The target is a KaiC-like domain-containing protein from Archaea.

Target sequence: MSEGDVQRMPTGVADFDSILQGGLPKGSVVLLLGDVGGGGLEFALTSAAKIGIVKEFPDTRSFMLGDAGKAGVLPDKISYVTFSRSKEDILQEVKLSFNKDFYESLKGTLLFKDFSKDYFVHTVVPTNWLDSEESGLFSDKKNDGLLESMADFFDVNAPNSLVIIDSLTDLVVSESINFQDVIALLKGVQRMAKKWGAVFYVMLTDEILDRKRQQMVIDSVDGVLKFEWARFHHTSKRQRYLYVEKFMSVLPHLDQERIARFATLITAQSGFVVINTERVG

Starting minibinder: GSLEEQIVIQARAYIANPGEKNEMVELAKKPNFREIIKAMLKDLSDDELDSLQATVKSLIEEVDRESGDYDSDVSYFLKVVFLTVVIVKKKRAQ

Predicted starting complex, target first:
Amino acid sequence: MSEGDVQRMPTGVADFDSILQGGLPKGSVVLLLGDVGGGGLEFALTSAAKIGIVKEFPDTRSFMLGDAGKAGVLPDKISYVTFSRSKEDILQEVKLSFNKDFYESLKGTLLFKDFSKDYFVHTVVPTNWLDSEESGLFSDKKNDGLLESMADFFDVNAPNSLVIIDSLTDLVVSESINFQDVIALLKGVQRMAKKWGAVFYVMLTDEILDRKRQQMVIDSVDGVLKFEWARFHHTSKRQRYLYVEKFMSVLPHLDQERIARFATLITAQSGFVVINTERVG
Amino acid sequence: GSLEEQIVIQARAYIANPGEKNEMVELAKKPNFREIIKAMLKDLSDDELDSLQATVKSLIEEVDRESGDYDSDVSYFLKVVFLTVVIVKKKRAQ
């Protein structure tokens, strides 16, 4: 294999993968920056579900990934990292929100890592409410901190993988977690993702951070996908949009194609889809 | 006609007249839809399943392209049929 080849992981959103020329470069740390309900979670789950279906049922590749995405390289595993939500809660929401094939795919494909024990250790939440080990002090005494535990997890599990972090919002709103250490972790992950050949989806709710701190997060990732609502004049209808705010390997192509934004839709049957590519002029 | 022929006729009817009542749309809305599909496939030969798989894959692409509605009930019907065929073939190979 040529060292000059750039392998791409399809997102599973076919019309977006067309614009990405096959998908996201492996080694990309991608911030999913969004309004509440803007679609970032559904984007990540749709991506994982479609990859999982194709891995189990390879004959579905062409219509699950589309013409551009079907040429991409699928990750060996997909990890779903949480801090406040349990595996069972996430799967129940998926079961209620998406078709059975997506649910079964996510249930069978995702490696869940629940950091709630480490996340809540310096909070008012009792440890016996958590799904971790018994609340014995000895079970936690070699764990030096949440961020270090995350780095250890990635060191083992990130190679050739997709890692979904649900969510960076939990980390940045916690008064127990030093923001500068979160930035250091992101920068370390950005460096190591290239060596791992990993793709990270890192979720962050927009406007939770002040502009300075949000810019520090943005500067610590390779790409930013922004998920928002927009209202149309003279109507109460709202439309979800996806914007590429930062992505050095992608933006020049978007500018050349005069692409302003992607109109998107979320359905139980298809998940997150691009329904229109809106262009300037 | 055969199940395959009926699926082709209904998919093409949808493409030609998407606003008209369509039996695939009505079937896809039933809560026992997947069980109905499994029952329809139960007695098909391996050759019939291979033919159906190829035909349905082609129809999914055609329906999505021609209708412009990637979330149609017909597209969903066809995708469930495709997956059910693949699952049945996998079980028979064991």
């Amino acid at each position: 294999m040529s060292e000059g080849d750039v392998q791409r992981m399809p997102t599973g959103v076919a019309d977006f993968d067309s614009i990405l020329q096959g998908g996201l470069p492996k080694g990309s740390v991608v911030l999913l920056l969004g309004d509440v309900g803007g679609g970032g979670l559904e984007f990540a789950l749709t991506s994982a579900a479609k990859i999982g279906i194709v891995k189990e049922f390879p004959d579905t590749r062409s219509f699950m990934l589309g013409d551009a995405g079907k040429a991409g390289v699928l990750p060996d595993k997909i990890s779903y990292v949480t801090f406040s939500r349990s595996k069972e809660d996430i799967l129940q929401e998926v079961k209620l929100s998406f078709n059975k094939d997506f649910y079964e795919s996510l249930k069978g494909t995702l490696l869940f890592k629940d950091f709630s024990k480490d996340y809540f250790v310096h909070t008012v939440v009792p440890t016996n409410w958590l799904d971790s080990e018994e609340s014995g002090l000895f079970s936690d005494k070699k764990n030096d901190g949440l961020l270090e535990s995350m780095a250890d997890f990635f060191d083992v599990n990130a190679p050739n993988s997709l890692v979904i972090i649900d969510s960076l919002t939990d980390l940045v709103v916690s008064e127990s977690i030093n923001f500068q250490d979160v930035i250091a972790l992101l920068k370390g992950v950005q460096r190591m993702a290239k060596k791992w050949g990993a793709v990270f989806y890192v979720m962050l709710t927009d406007e939770i951070l002040d502009r300075k701190r949000q810019q520090m997060v943005i500067d610590s990732v390779d790409g930013v996908l922004k998920f928002e609502w927009a209202r149309f004049h003279h109507t109460s209808k709202r439309q979800r949009y996806l914007y590429v705010e930062k992505f050095m390997s992608v933006l020049p192509h978007l500018d050349q194609e005069r692409i302003a934004r992607f109109a998107t839709l979320i359905t139980a049957q298809s998940g997150f889809v691009v329904i229109n590519t809106e262009r300037v002029g | 006609g055969s199940l395959e022929e009926q699926i082709v006729i209904q998919a093409r009817a949808y493409i030609a007249n998407p606003g008209e009542k369509n039996e695939m749309v009505e079937l896809a809305k039933k809560p026992n839809f997947r069980e109905i599909i499994k029952a329809m496939l139960k007695d098909l030969s391996d050759d019939e399943l291979d033919s159906l798989q190829a035909t349905v894959k082609s129809l999914i692409e055609e329906v999505d392209r021609e209708s412009g509605d990637y979330d149609s009930d017909v597209s969903y019907f066809l995708k469930v049929v495709f997956l059910t065929v693949v699952i049945v073939k996998k079980k028979r190979a064991q």

All structures and binding outcomes here are predicted by computer, not measured in a lab.

What happens when V86L lengthens a valine in the binder's helix 5 that rests against target F57? The variant outperforms the starting design in silico and becomes the parent sequence. Leucine keeps that contact, perhaps with a snugger fit, and binder K90 gains a salt bridge to target E56.

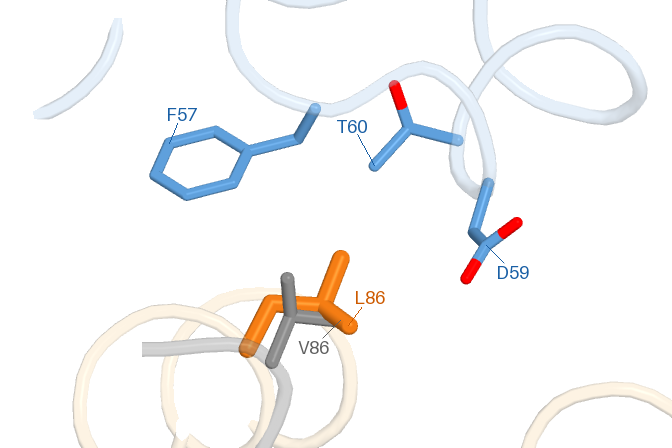
V86L beside target F57, D59 and T60, with the old side chain gray, the new one orange and target residues blue. These views use one predicted model apiece and draw its polar contacts as dashes; the text goes by what most predictions agree on, which may be fewer bonds.

How do A28I, E61D and Y76H fare together? Binder A28 grazes target Q269, binder E61 grazes target S62, and binder Y76 lies against target Q269. The computed result is about even, so the parent sequence stays. Histidine keeps the contact and adds a hydrogen bond, while the other new residues make no lasting contact.

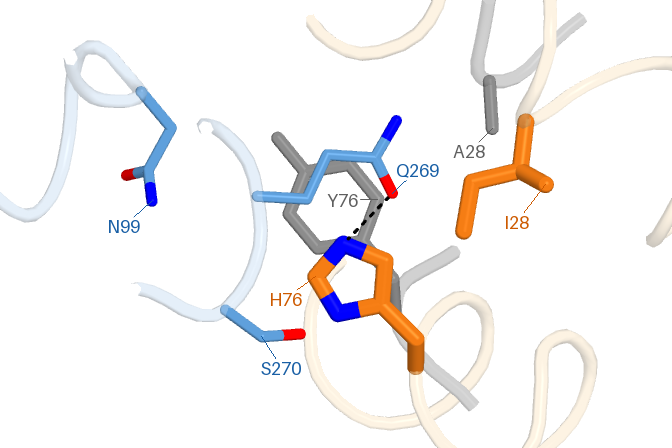
Y76H and A28I with target N99, Q269 and S270.

What does L86F do, putting a ring where leucine meets target F57? It underperforms badly in silico and is dropped. No reliable bound structure emerges, so crowding by the rigid ring is only a possible explanation.

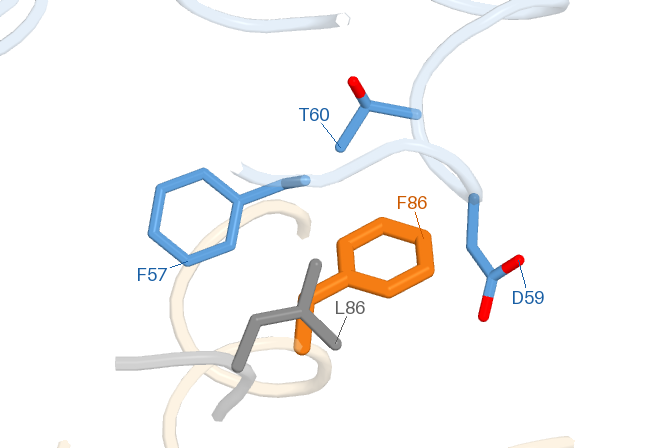
L86F with target F57, D59 and T60.

Binder loop residue D71 hydrogen-bonds to target S270, so what comes of D71Y? This replacement outperforms the parent sequence in silico and is kept. Tyrosine lies against target S270 and V273, suggesting that covering this partly nonpolar patch is worth more than the hydrogen bond.

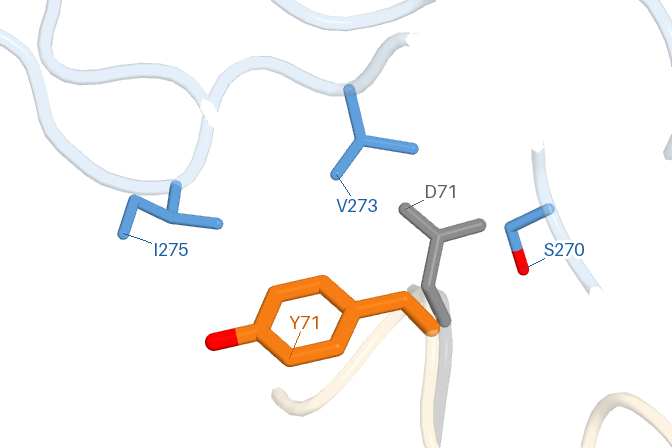
D71Y with target S270, V273 and I275.

Does it matter if Y71F removes the hydroxyl from that ring beside target S270 and V273? The prediction hardly moves, and tyrosine stays. Phenylalanine contacts target V273 and I275, and binder Y70 also settles against that valine. The ring seems to count for more than its hydroxyl.

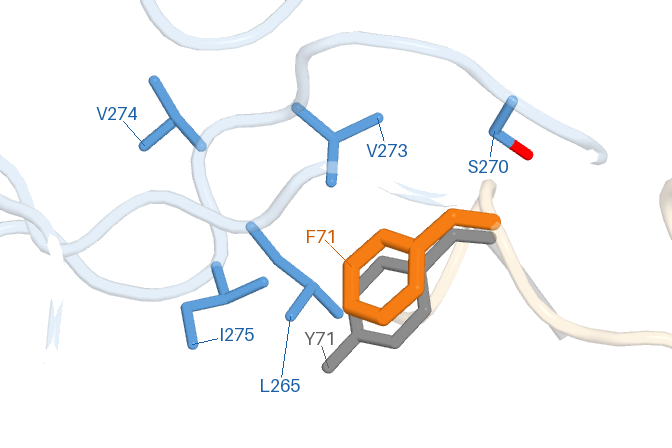
Y71F with target L265, S270, V273, V274 and I275.

What about L83Y, at a helix 5 leucine touching target F57 and D101? In silico, the variant underperforms by a wide margin and is discarded. Tyrosine keeps both neighbors and reaches target I53, while binder Y76 leaves target N99. The contacts do not clearly explain the drop, though the ring may be too bulky.

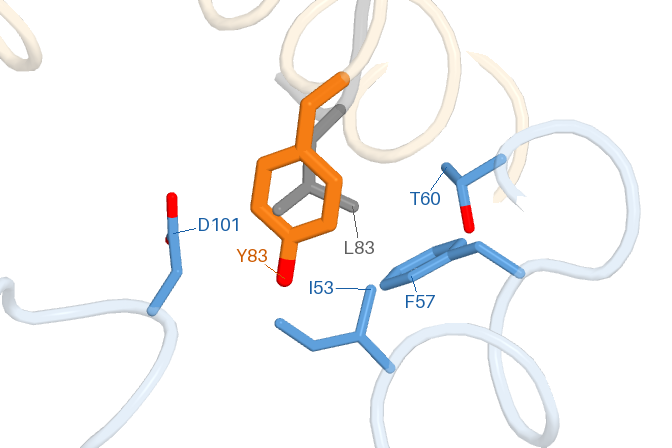
L83Y with target I53, F57, T60 and D101.

How does the binder respond to K21P, Y70K and L86A, which change two loop residues lacking steady contacts and the leucine against target F57 and D59? It roughly ties the parent sequence, which is retained. Alanine still touches target F57, and the new lysine pairs with target D15. Gains and losses may cancel, but this variant cannot separate them.

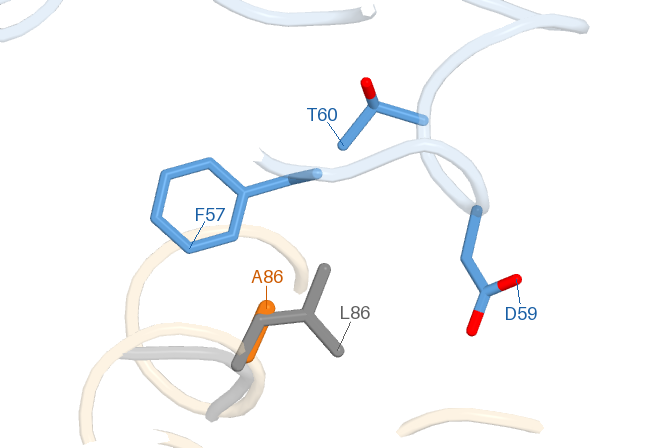
L86A with target F57, D59 and T60.

What follows from K57E, L83F and I87V? The lysine, in helix 4, skims target D59 and S62, the leucine meets target F57 and D101, and the isoleucine leans on target F57. The combination heavily underperforms in silico and is set aside. Glutamate makes no stable contact, valine keeps target F57, and phenylalanine adds target I53. The echo of L83Y suggests trouble with a ring here, although the other replacements may contribute.

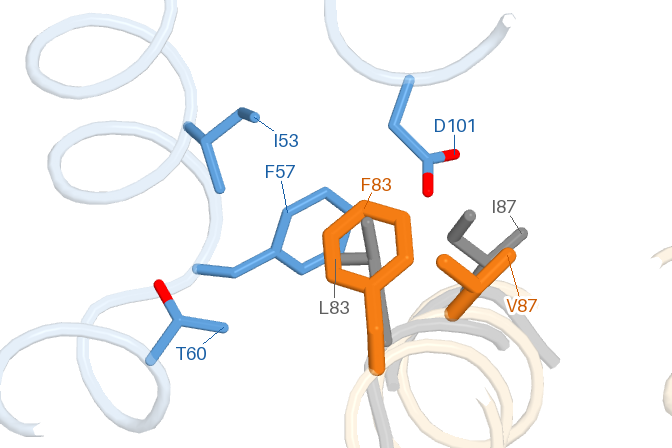
L83F and I87V with target I53, F57, T60 and D101.

What if R34E reverses the charge of a helix 3 arginine salt-bridged to target D101? The variant underperforms in silico, so arginine remains. Glutamate touches target N99 and K100 and hydrogen-bonds to the latter's backbone, but repulsion from nearby target D101 probably outweighs this.

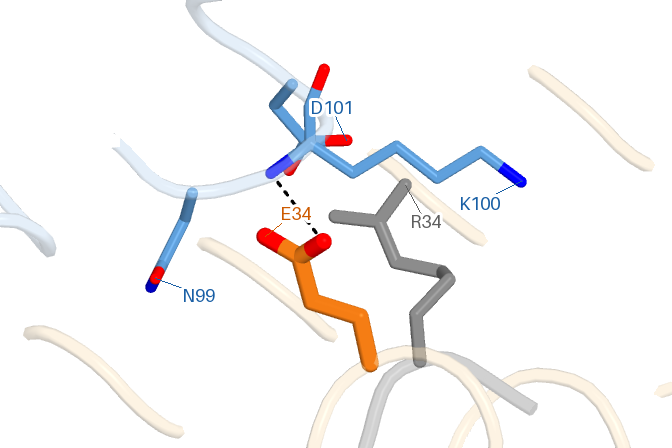
R34E with target N99, K100 and D101.

Binder Q53, in helix 4, hydrogen-bonds to target D59, so how does Q53D compare? It underperforms the parent sequence severely in silico and is not kept. The hydrogen bond disappears, plausibly because aspartate is shorter, lacks glutamine's donor group and shares the charge of target D59.

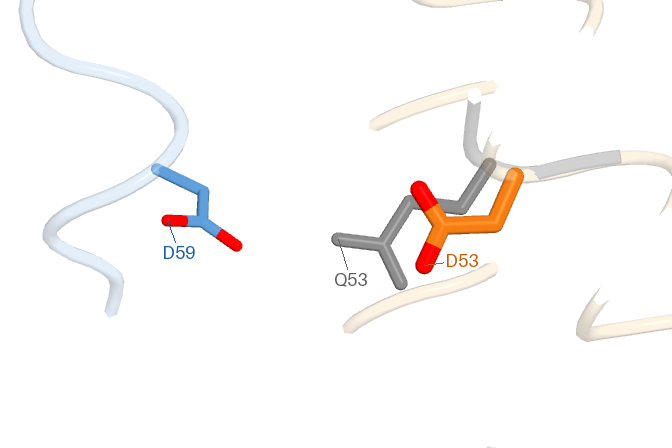
Q53D with target D59.

What is the effect of L86K, which puts a charge where leucine meets target F57 and D59? Lysine underperforms leucine in silico, and leucine stays. The new side chain keeps both contacts and forms a salt bridge with target D59, but binder I87 loses touch with target F57. The charge pair apparently does not repay the disturbed nonpolar packing.

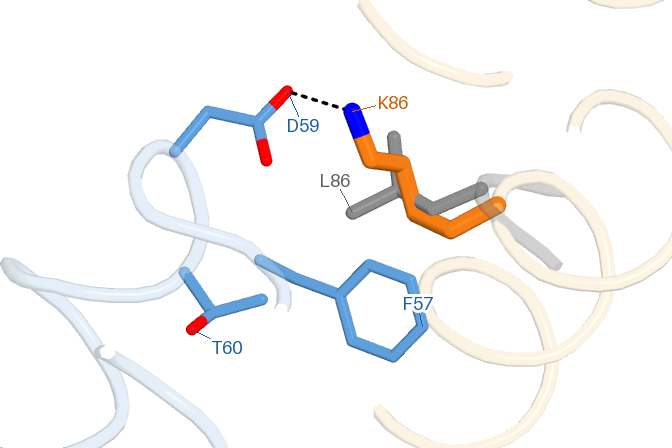
L86K with target F57, D59 and T60.

Does T84R change anything, at a helix 5 position with no regular target partner? The variant outperforms by a large margin in silico and becomes the parent sequence. Arginine forms a salt bridge with target D101, likely because it supplies both the reach and the positive charge that threonine lacks.

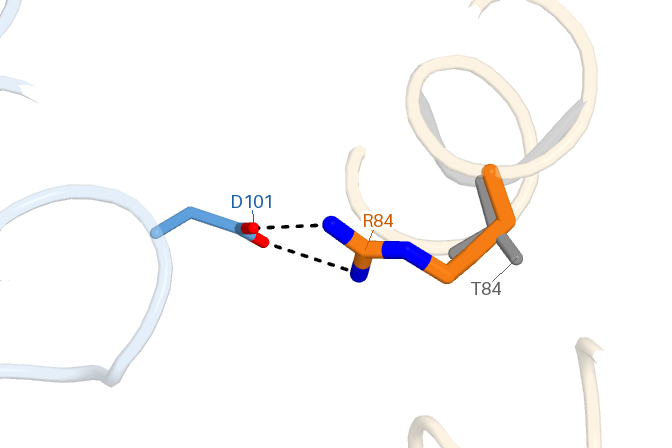
T84R with target D101.

How does Y70K do alone, replacing a loop tyrosine that only brushes target D15? It comes out about level and is not adopted. Lysine pairs with target D15, and nearby contacts shift. A salt bridge on a loop may add little if water competes for both charges.

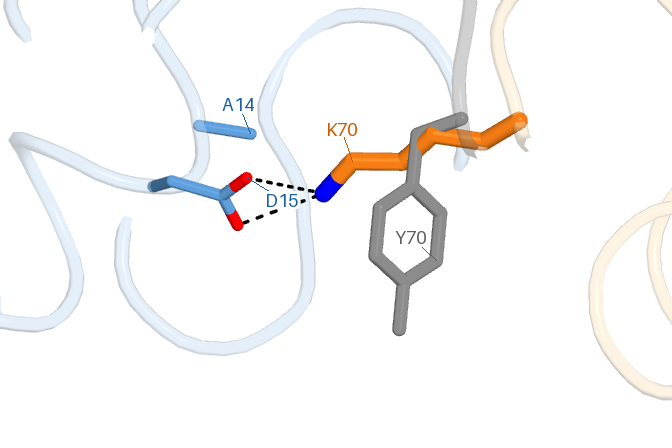
Y70K with target A14 and D15.

And what of K57F, at the lysine that skims target D59 and S62? The computed outcome is essentially unchanged, and the parent sequence stands. The new ring rests on target F63, a chemically reasonable pairing that seems insufficient alone.

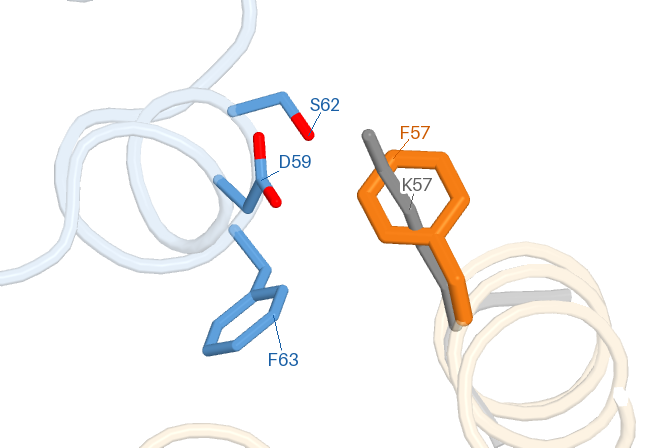
K57F with target D59, S62 and F63.

Where does R34H lead, given that the arginine now contacts target N99 and K100 as well as pairing with target D101? The result is a near tie, and arginine is retained. Histidine touches target K100 and hydrogen-bonds to target D101, while binder R84 loses its salt bridge. New hydrogen bonds, from binder K57 to the target D59 backbone and from binder D73 to target Q269, may compensate.

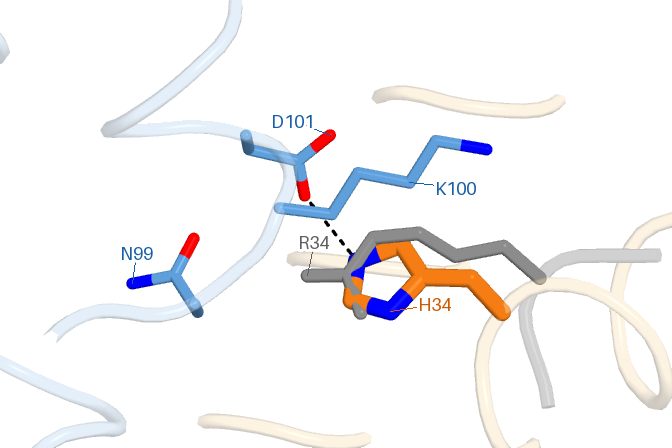
R34H with target N99, K100 and D101.

What do Y71N, L83E and R84T do together? The tyrosine covers target V273 and I275, the leucine meets target F57 and D101, and the arginine pairs with target D101. This variant underperforms drastically in silico and is dropped. Its complex cannot be modelled with confidence. Lost nonpolar packing and a less favorable charge near target D101 are plausible causes, but no single replacement can be blamed.

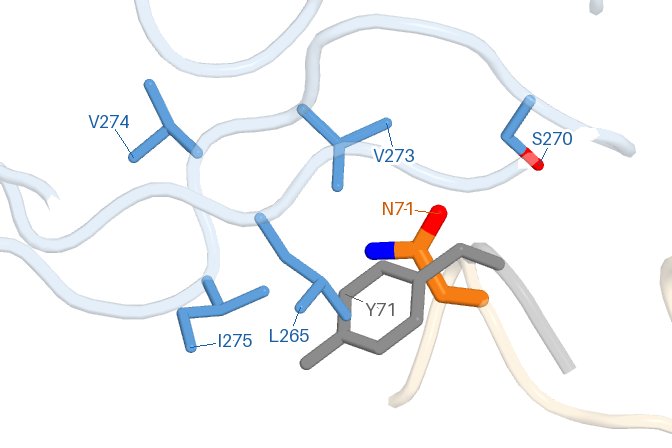
Y71N with target L265, S270, V273, V274 and I275.

How about F33L with K57F and Y70K? The phenylalanine, in helix 3, has no steady target contact, the lysine skims target D59 and S62, and the tyrosine brushes target D15. Together, the replacements outperform the parent sequence in silico and are kept. Binder F57 lies against target S62 and F63, binder K70 pairs with target D15, and binder L33 stays off the interface. K57F and Y70K were each neutral alone and F33L is never tested alone, so the gain can only be assigned to the set.

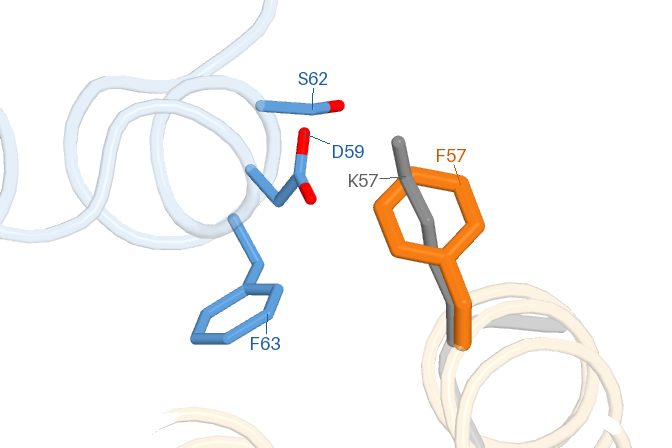
K57F with target D59, S62 and F63.

This variant is the best overall. It carries F33L, K57F, Y70K, D71Y, T84R and V86L, far outperforms the starting design in silico, and has a confidently predicted interface.

Final sequence: GSLEEQIVIQARAYIANPGEKNEMVELAKKPNLREIIKAMLKDLSDDELDSLQATVFSLIEEVDRESGDKYSDVSYFLKVVFLRVLIVKKKRAQ

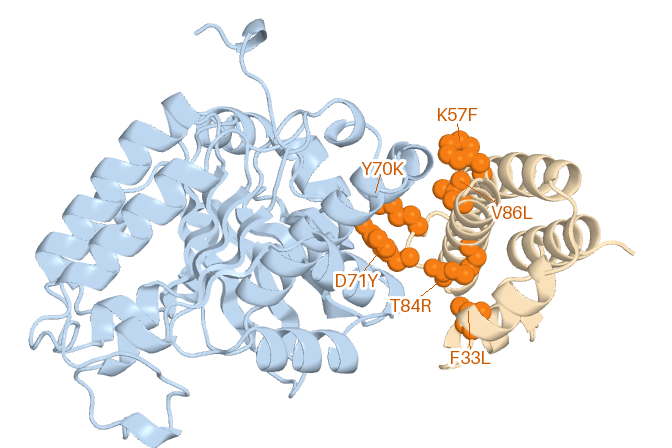
The final complex, with the target pale blue, the binder pale orange and side chains that differ from the start as orange spheres.

Against this target, the predictions favor a nonpolar center on helix 5. Binder L83, L86 and I87 gather around target F57, while binder F82 joins its helix 4 neighbors I60 and F57 at target F63. Leucine is favored at binder positions 83 and 86, although alanine at 86 is tolerated in one combination. Binder position 71 does well with an aromatic ring, tyrosine or phenylalanine, against target V273.

Around that center, the predictions favor positive charges and hydrogen-bond donors facing the target's acids: binder R84 and R34 (or H34) at target D101, and binder Q53 at target D59. Binder K70 and K90 pair with target D15 and E56, respectively, with less evidence of individual benefit. The predictions disfavor aromatic rings at binder positions 83 and 86, lysine at 86, and acidic side chains at 34 and 53.